Researcher: The target is a bacterial GxxExxY protein: MSDLNVISGDIIKAAIEVHKELGPGLLESVYRKCLAKVLRDMGYEVDEEIYLPLTFRGSVVEENAYRIDLLVNKSVIVEVKSVGELKPLFSKQTGTYLKLMDLQLGLLINFNVSLLKDGIKRIVNNFEQ

The starting design is an antibody Fv: VH: QVQLQESGPGLVKPSQTLSLTCSFSGFSLSASEHAFGWIRQPSGKGLEWLAHIYWDDDKLYNPSLKSRLTISKDTSKNQVSLKITSVTAADTAVYFCAHSRYGNRFYKYWGQGTLVTVSS VL: DIQMTQSTSSLSASVGDRVTITCRASQSVLILLNWYQQKPGKAVKLLIYYSLVRRSGVPSRFSGSGSGTDYTLTISSLQQEDFATYFCQQGANQSLTFGQGTKLEIK

Here is the predicted structure of the unmutated complex.
Amino acid sequence: MSDLNVISGDIIKAAIEVHKELGPGLLESVYRKCLAKVLRDMGYEVDEEIYLPLTFRGSVVEENAYRIDLLVNKSVIVEVKSVGELKPLFSKQTGTYLKLMDLQLGLLINFNVSLLKDGIKRIVNNFEQ
Amino acid sequence: QVQLQESGPGLVKPSQTLSLTCSFSGFSLSASEHAFGWIRQPSGKGLEWLAHIYWDDDKLYNPSLKSRLTISKDTSKNQVSLKITSVTAADTAVYFCAHSRYGNRFYKYWGQGTLVTVSS
Amino acid sequence: DIQMTQSTSSLSASVGDRVTITCRASQSVLILLNWYQQKPGKAVKLLIYYSLVRRSGVPSRFSGSGSGTDYTLTISSLQQEDFATYFCQQGANQSLTFGQGTKLEIK
Repeated sequence: MSDLNVISGDIIKAAIEVHKELGPGLLESVYRKCLAKVLRDMGYEVDEEIYLPLTFRGSVVEENAYRIDLLVNKSVIVEVKSVGELKPLFSKQTGTYLKLMDLQLGLLINFNVSLLKDGIKRIVNNFEQ
Repeated sequence: QVQLQESGPGLVKPSQTLSLTCSFSGFSLSASEHAFGWIRQPSGKGLEWLAHIYWDDDKLYNPSLKSRLTISKDTSKNQVSLKITSVTAADTAVYFCAHSRYGNRFYKYWGQGTLVTVSS
Repeated sequence: DIQMTQSTSSLSASVGDRVTITCRASQSVLILLNWYQQKPGKAVKLLIYYSLVRRSGVPSRFSGSGSGTDYTLTISSLQQEDFATYFCQQGANQSLTFGQGTKLEIK
């Protein structure tokens, strides 16, 4: 199993524990902070709320164009939602972040669900198994 | 897998035009996500960025050298080229080509470099 | 244009040491700061990009940090194969300017 698959499995385990303890219906920031804490307790590096500029043909057009919720072990993006329904735009945004960061794997996790597995989408960019 | 290889003349006389070619494999230049740069390194010195070409033929040049530089691509040959006119001894360096994707602001894959010496 | 300064041109260290290499930009580069390694006779290698992202296959002892104008590359426990020259490079404008390099040598 590749390192990315191990990391993503542990992220899913951590998200299940957060959801099991807190239940649905809280703010996204609550789930993001709790998920980050559980992952750090597992020994992972976790960077929160990374802002990226938008560049176009070598020029910065917008300084804070994108915000990545979590970067786990400098390698896996996690986007946290607490919404009634995941919109296709959220998956496209995660895919865009993967390209901008030249990363292969991301997880889109909606905590506002009764069973967390129904809130998880795996997003890939040129993923090598 | 992306592989890049530079080729050049080895030796060029002052005032001539230096022509470099970067050949690559693992993708087609007609694909819209690939871009290339040229970087040089004089002996014992640092890296100096020269030029960048995007998949849509948009180009960036080092402003201090811009009047002497031309970057181009040939999609039929899977090649990217650099020309430097009116060379002097200051243009003696190892020349690298490098690759980026999706408009990324870094170079992920690099060639091994080719030495060009400007000497009379 | 944006100038990139690596204030230390050469640094001596021993295997096992923690080493920090710094890079300063003449204006903010908005985390669009990359780190490269070059060994004699070897290709230039991207290590860290956008200040903090480790390229796949780069050992975990390498890490980057910083924002705005001040950036660092840290090697937490120096290995024999890490003796090389390290360059920073900014991507925040229409030039892709490199720092002058920091050579890391065996003490």

How does it sit on the target?

Modeller: The structures and binding effects here, however plausible, are predictions rather than measurements. Numbering runs sequentially along each chain. VH Tyr54, Asp56 and Asp58 gather around target Arg57, VH Tyr102 rests on target Lys99, and VH Lys108 pairs with target Asp102. VL lays hydrophobic side chains against target Ile50, Leu52, Pro53, Val60 and Met101, while VL Tyr49 and Gln94 hydrogen-bond to the target's backbone.

Researcher: What does VL leucine 52 to phenylalanine do in CDR-L2?

Modeller: It is predicted to boost binding, and this candidate becomes the incumbent. The ring keeps leucine's contact with target Ile50 and also reaches Lys74, probably covering that surface more fully.

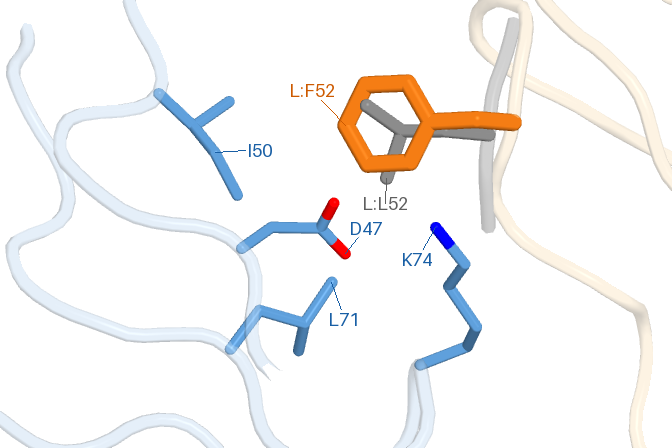
VL leucine 52 to phenylalanine, old side chain gray and new orange, with target Asp47, Ile50, Leu71 and Lys74 in blue. Dashes in these pictures mark polar contacts in a single prediction; a bond that most other predictions lack is treated as absent in the text.

Researcher: And VH arginine 105 to proline, in CDR-H3?

Modeller: This is expected to be a stronger binder, so the change carries forward. Proline gives up arginine's contacts with target Thr55 and Gly58, but VL Tyr50 now meets target Leu52 and Met101 and bonds to the Leu100 backbone. A stiffer, less bulky loop may let its neighbours settle closer.

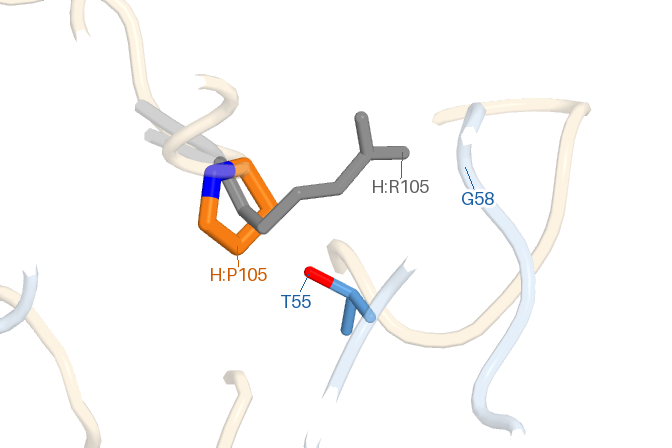
VH arginine 105 to proline, with target Thr55 and Gly58.

Researcher: What about VH histidine 34 to methionine, in CDR-H1?

Modeller: Binding is predicted to diminish, so histidine stays. Neither residue makes steady contact with the target, leaving the result unexplained.

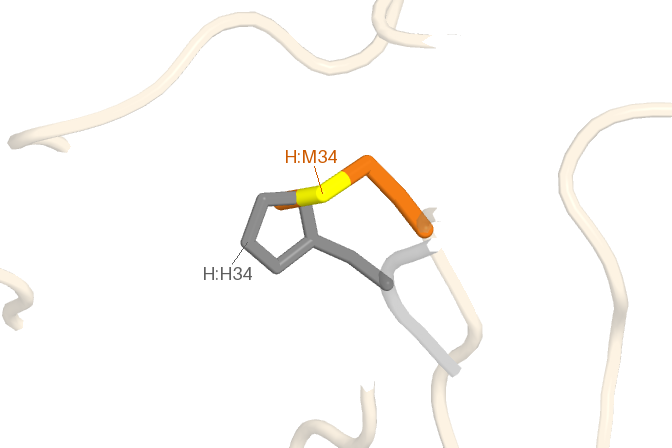
VH histidine 34 to methionine, with no target residue nearby.

Researcher: How does VH asparagine 104 to valine fare in CDR-H3?

Modeller: Predicted binding is about the same, and the incumbent stands. A hydrogen bond to the target's Lys99 backbone gives way to packing against Leu100, which may offset this and other lost polar contacts.

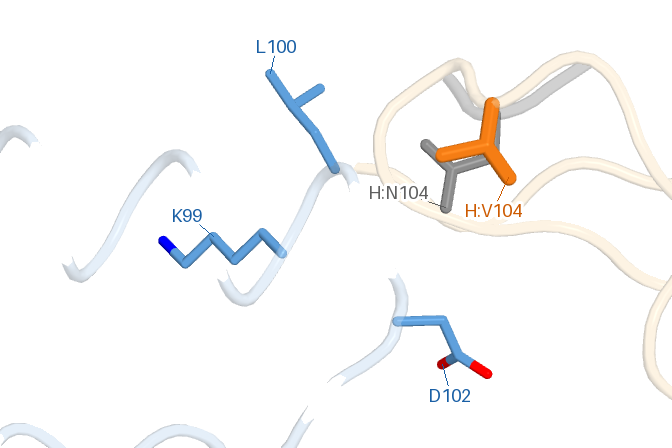
VH asparagine 104 to valine, with target Lys99, Leu100 and Asp102.

Researcher: Suppose that loop takes both VH tyrosine 102 to glutamine and lysine 108 to arginine?

Modeller: That candidate is expected to be a weaker binder and is dropped. Glutamine retains the contacts with target Lys99 and Asn125, and arginine the salt bridge to target Asp102. Losses elsewhere, including a bridge from VH Glu33 to target Lys99, may matter, but neither change can be singled out.

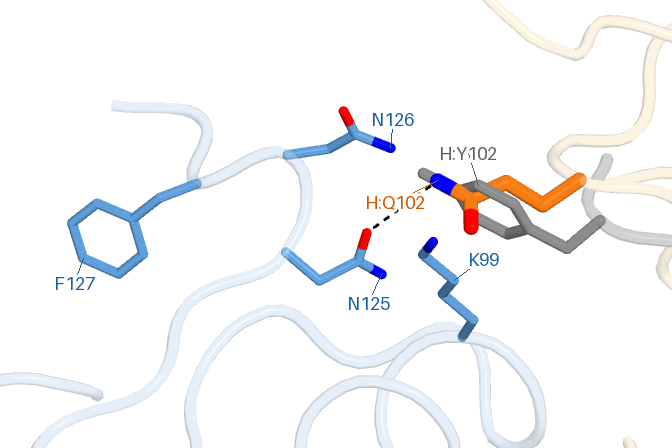
VH tyrosine 102 to glutamine, with target Lys99, Asn125, Asn126 and Phe127.

Researcher: And VL leucine 30 to glutamate, in CDR-L1?

Modeller: It is predicted to diminish binding sharply, so leucine remains. Both lie against target Val60 and Glu63, but glutamate brings a negative charge beside Glu63, making repulsion the likely cause.

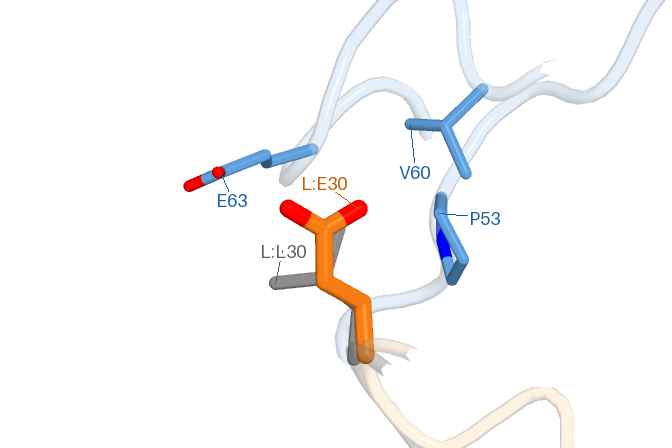
VL leucine 30 to glutamate, with target Pro53, Val60 and Glu63.

Researcher: What happens with VL alanine 92 to phenylalanine, in CDR-L3?

Modeller: A weaker binder is expected, and alanine stays. Alanine only grazes target residues 58 to 60, whereas phenylalanine presses against Val60 and adds a bond between backbones. These gains do not explain the decline.

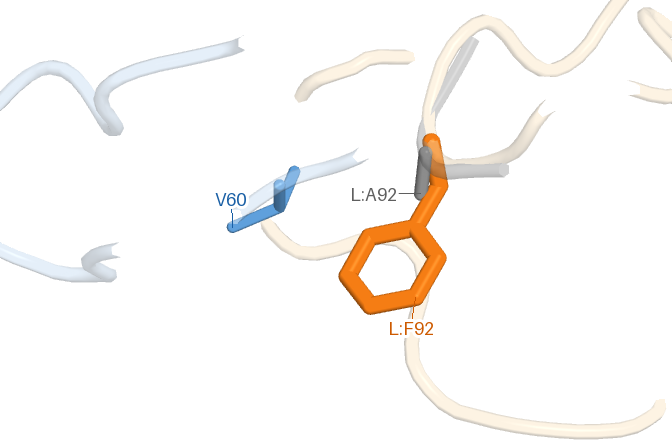
VL alanine 92 to phenylalanine, with target Val60.

Researcher: What of VH leucine 60 to tyrosine in CDR-H2, with VH arginine 101 to glutamine in CDR-H3?

Modeller: Together they are predicted to diminish binding greatly, and neither is kept. Both positions have at most glancing contact before and after. VL Gln94 loses a hydrogen bond to the target's Arg57 backbone, suggesting an indirect effect of either change or both.

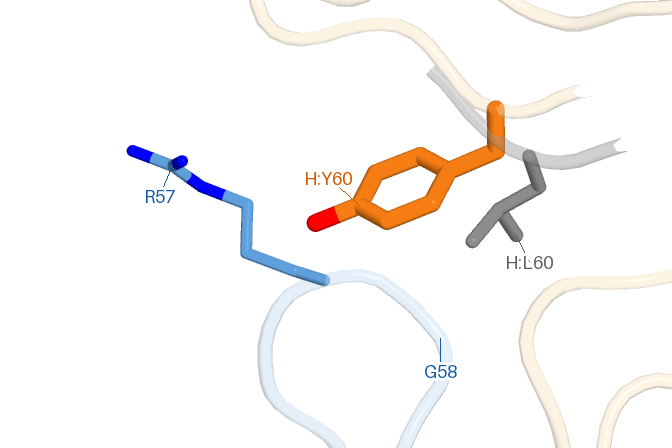
VH leucine 60 to tyrosine, with target Arg57 and Gly58.

Researcher: And VH tyrosine 102 to serine with VL alanine 92 to serine?

Modeller: This candidate is expected to be a weaker binder than the incumbent, which holds. VH Ser102 hardly reaches target Lys99 and loses the bond to Asn125, while VL position 92 remains peripheral. Losing the ring is a plausible cause, though the pairing leaves that open.

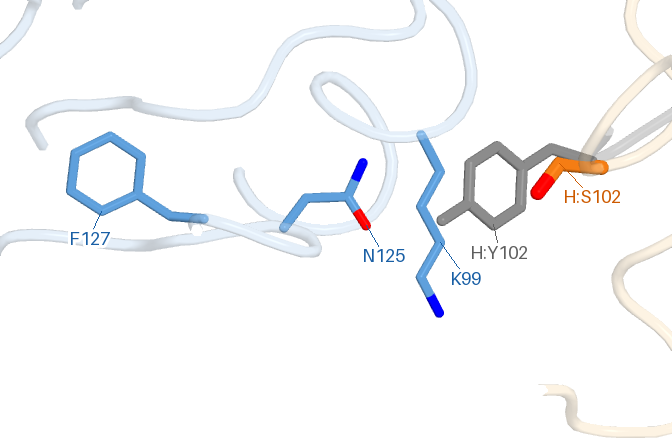
VH tyrosine 102 to serine, with target Lys99, Asn125 and Phe127.

Researcher: How about VL glycine 91 to glutamine, in CDR-L3?

Modeller: Binding is predicted to stay roughly level, so glycine remains. Glycine skims target Thr55 and Gly58, and glutamine only Thr55, so the longer side chain appears to add little.

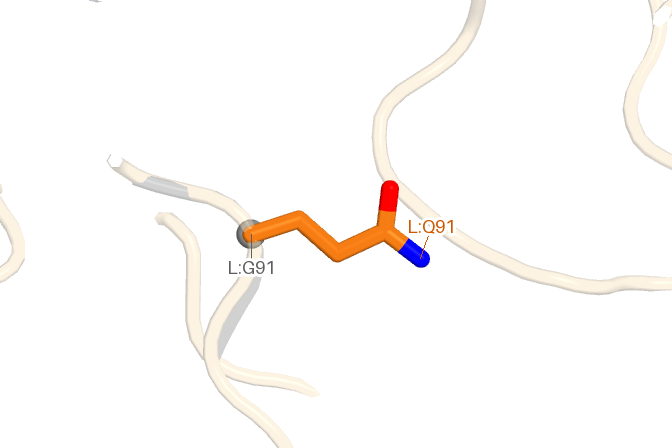
VL glycine 91 to glutamine, with no target residue close enough to draw.

Researcher: What does VL phenylalanine 52 to leucine do?

Modeller: The reversal is expected to give a much weaker binder, so phenylalanine stays. In the incumbent the ring rests on target Asp47 and Ile50, which leucine merely brushes. That again suggests this surface suits the larger side chain.

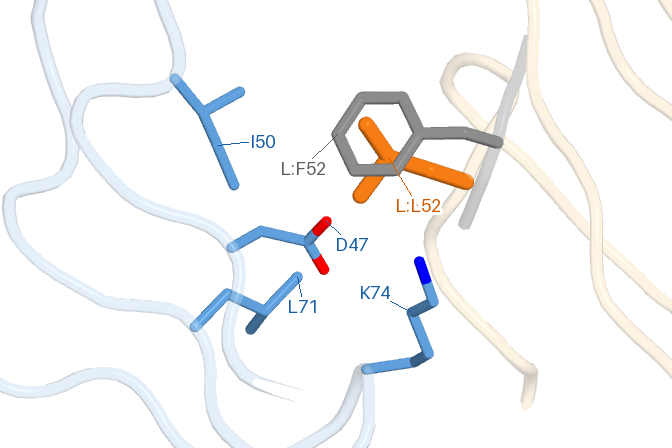
VL phenylalanine 52 to leucine, with target Asp47, Ile50, Leu71 and Lys74.

Researcher: And VH aspartate 56 to threonine in CDR-H2, with VL tyrosine 50 to phenylalanine in CDR-L2?

Modeller: Little difference in binding is predicted, and neither is adopted. Threonine forfeits the salt bridge to target Arg57. Phenylalanine, lacking a hydroxyl, loses the bond to the target's Leu100 backbone but still meets its Leu52. The contacts leave unclear why these losses are tolerated.

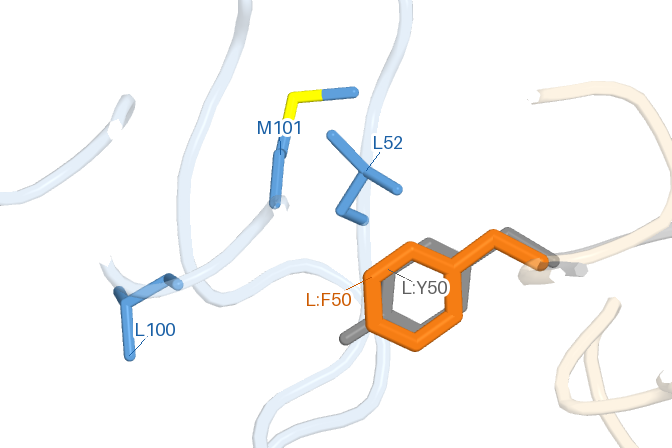
VL tyrosine 50 to phenylalanine, with target Leu52, Leu100 and Met101.

Researcher: What about VL tyrosine 49 to glutamate, in the framework?

Modeller: It is predicted to diminish binding severely and is discarded. Tyrosine lies against target Met101 and Asp102 and bonds to their backbone. The glutamate candidate cannot be placed reliably, so repulsion from Asp102 is only a conjecture.

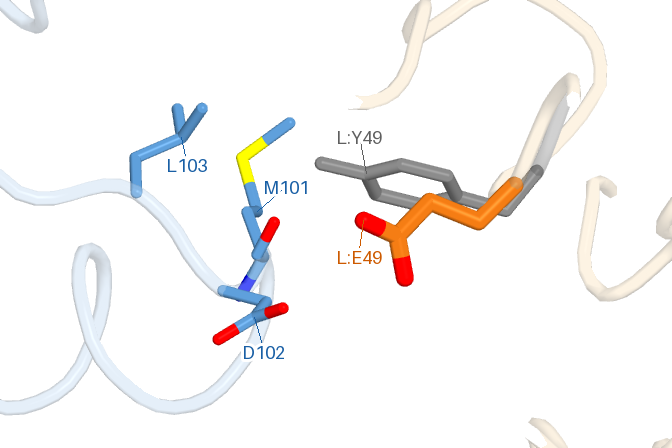
VL tyrosine 49 to glutamate, with target Met101, Asp102 and Leu103.

Researcher: And VH phenylalanine 36 to isoleucine in CDR-H1, alongside VH tyrosine 102 to proline?

Modeller: The pair is expected to make a weaker binder, leaving the incumbent in place. Position 36 has no steady target contact either way, and proline abandons target Lys99 and Asn125. That loss or altered packing within VH could be responsible.

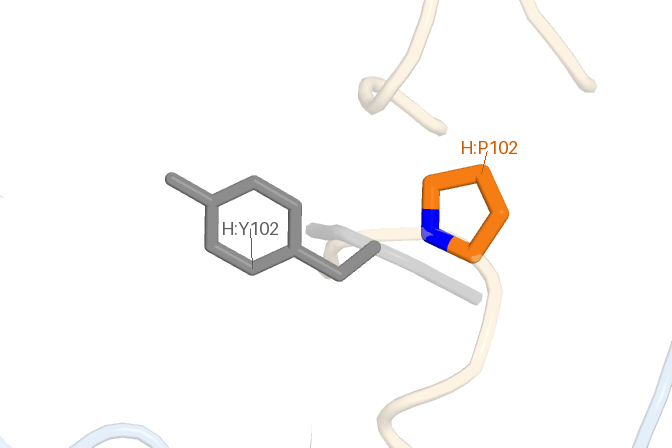
VH tyrosine 102 to proline, with the old binder overlaid on the new pose and no target residue close enough to draw.

Researcher: How does VL tyrosine 49 to asparagine fare?

Modeller: A far weaker binder is expected, so tyrosine stays. Asparagine keeps the bond to the target's Met101 backbone but loses the bond to Asp102 and the packing against both. Since neutral and charged replacements both suffer, the ring's bulk and reach probably matter.

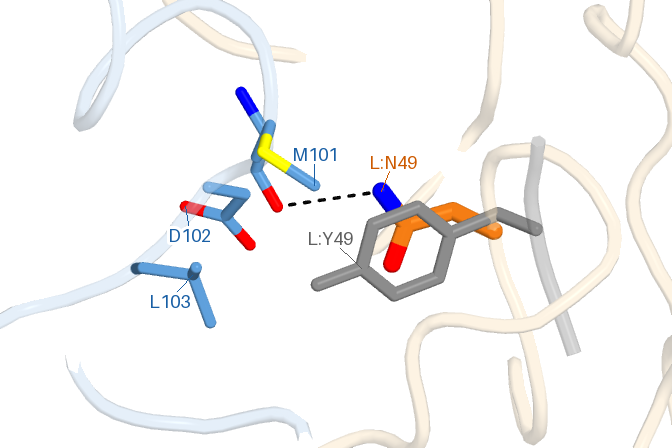
VL tyrosine 49 to asparagine, with target Met101, Asp102 and Leu103.

Researcher: What about VH aspartate 58 to alanine in CDR-H2, with VL valine 53 to leucine in CDR-L2?

Modeller: They are predicted to boost binding, and both are kept. Alanine touches target Arg57 without the former salt bridge, and leucine, like valine, meets target Met101. VH Gly103 and VL Gln94 gain hydrogen bonds to target Thr55 and Ser59 respectively, while polar links to target Lys99 and Asn125 disappear. The interface seems to shift, and neither change alone can take the credit.

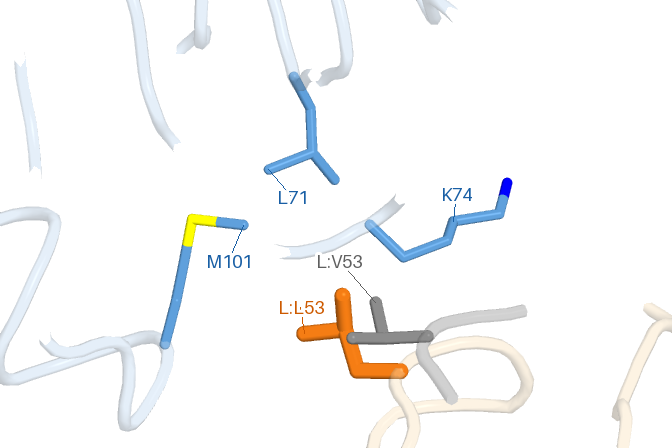
VL valine 53 to leucine, with target Leu71, Lys74 and Met101.

Researcher: Which design comes out best overall?

Modeller: The one with VH Ala58 and Pro105 and VL Phe52 and Leu53. Its interface is confidently modelled, and it is expected to be a far stronger binder than the starting design: VH: QVQLQESGPGLVKPSQTLSLTCSFSGFSLSASEHAFGWIRQPSGKGLEWLAHIYWDDAKLYNPSLKSRLTISKDTSKNQVSLKITSVTAADTAVYFCAHSRYGNPFYKYWGQGTLVTVSS VL: DIQMTQSTSSLSASVGDRVTITCRASQSVLILLNWYQQKPGKAVKLLIYYSFLRRSGVPSRFSGSGSGTDYTLTISSLQQEDFATYFCQQGANQSLTFGQGTKLEIK

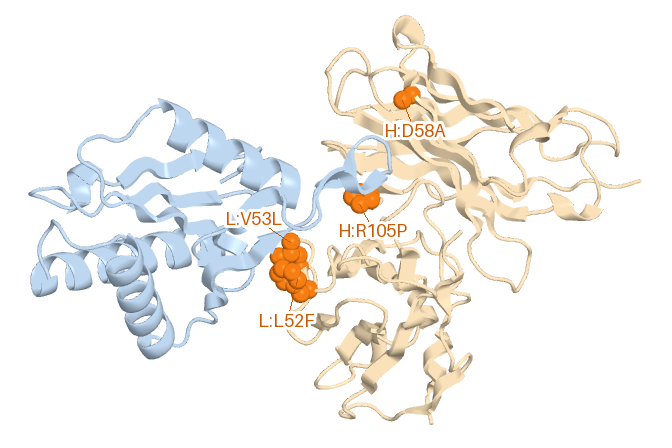
The final complex, with the target pale blue, the binder pale orange and the changed side chains as orange spheres.

Researcher: So what does this target want from a binder?

Modeller: In VL, the predictions favor tyrosine at 49 against target Met101 and Asp102, phenylalanine at 52 near target Ile50 and Lys74, and an uncharged leucine at 30 beside target Val60 and Glu63. VL Gln94 supplies hydrogen bonds along target residues 57 to 59.

In VH, they favor proline at 105 and, judging only from paired changes, tyrosine at 102 on target Lys99. VH Lys108 pairs with target Asp102, and VH Tyr54 and Asp56 hold target Arg57, though neither original salt bridge to Arg57 appears individually essential. VH Ala58 and VL Leu53 are supported only together.

The predictions argue against negative charge beside target Glu63, smaller side chains at VL 49 or 52, phenylalanine at VL 92 and methionine at VH 34.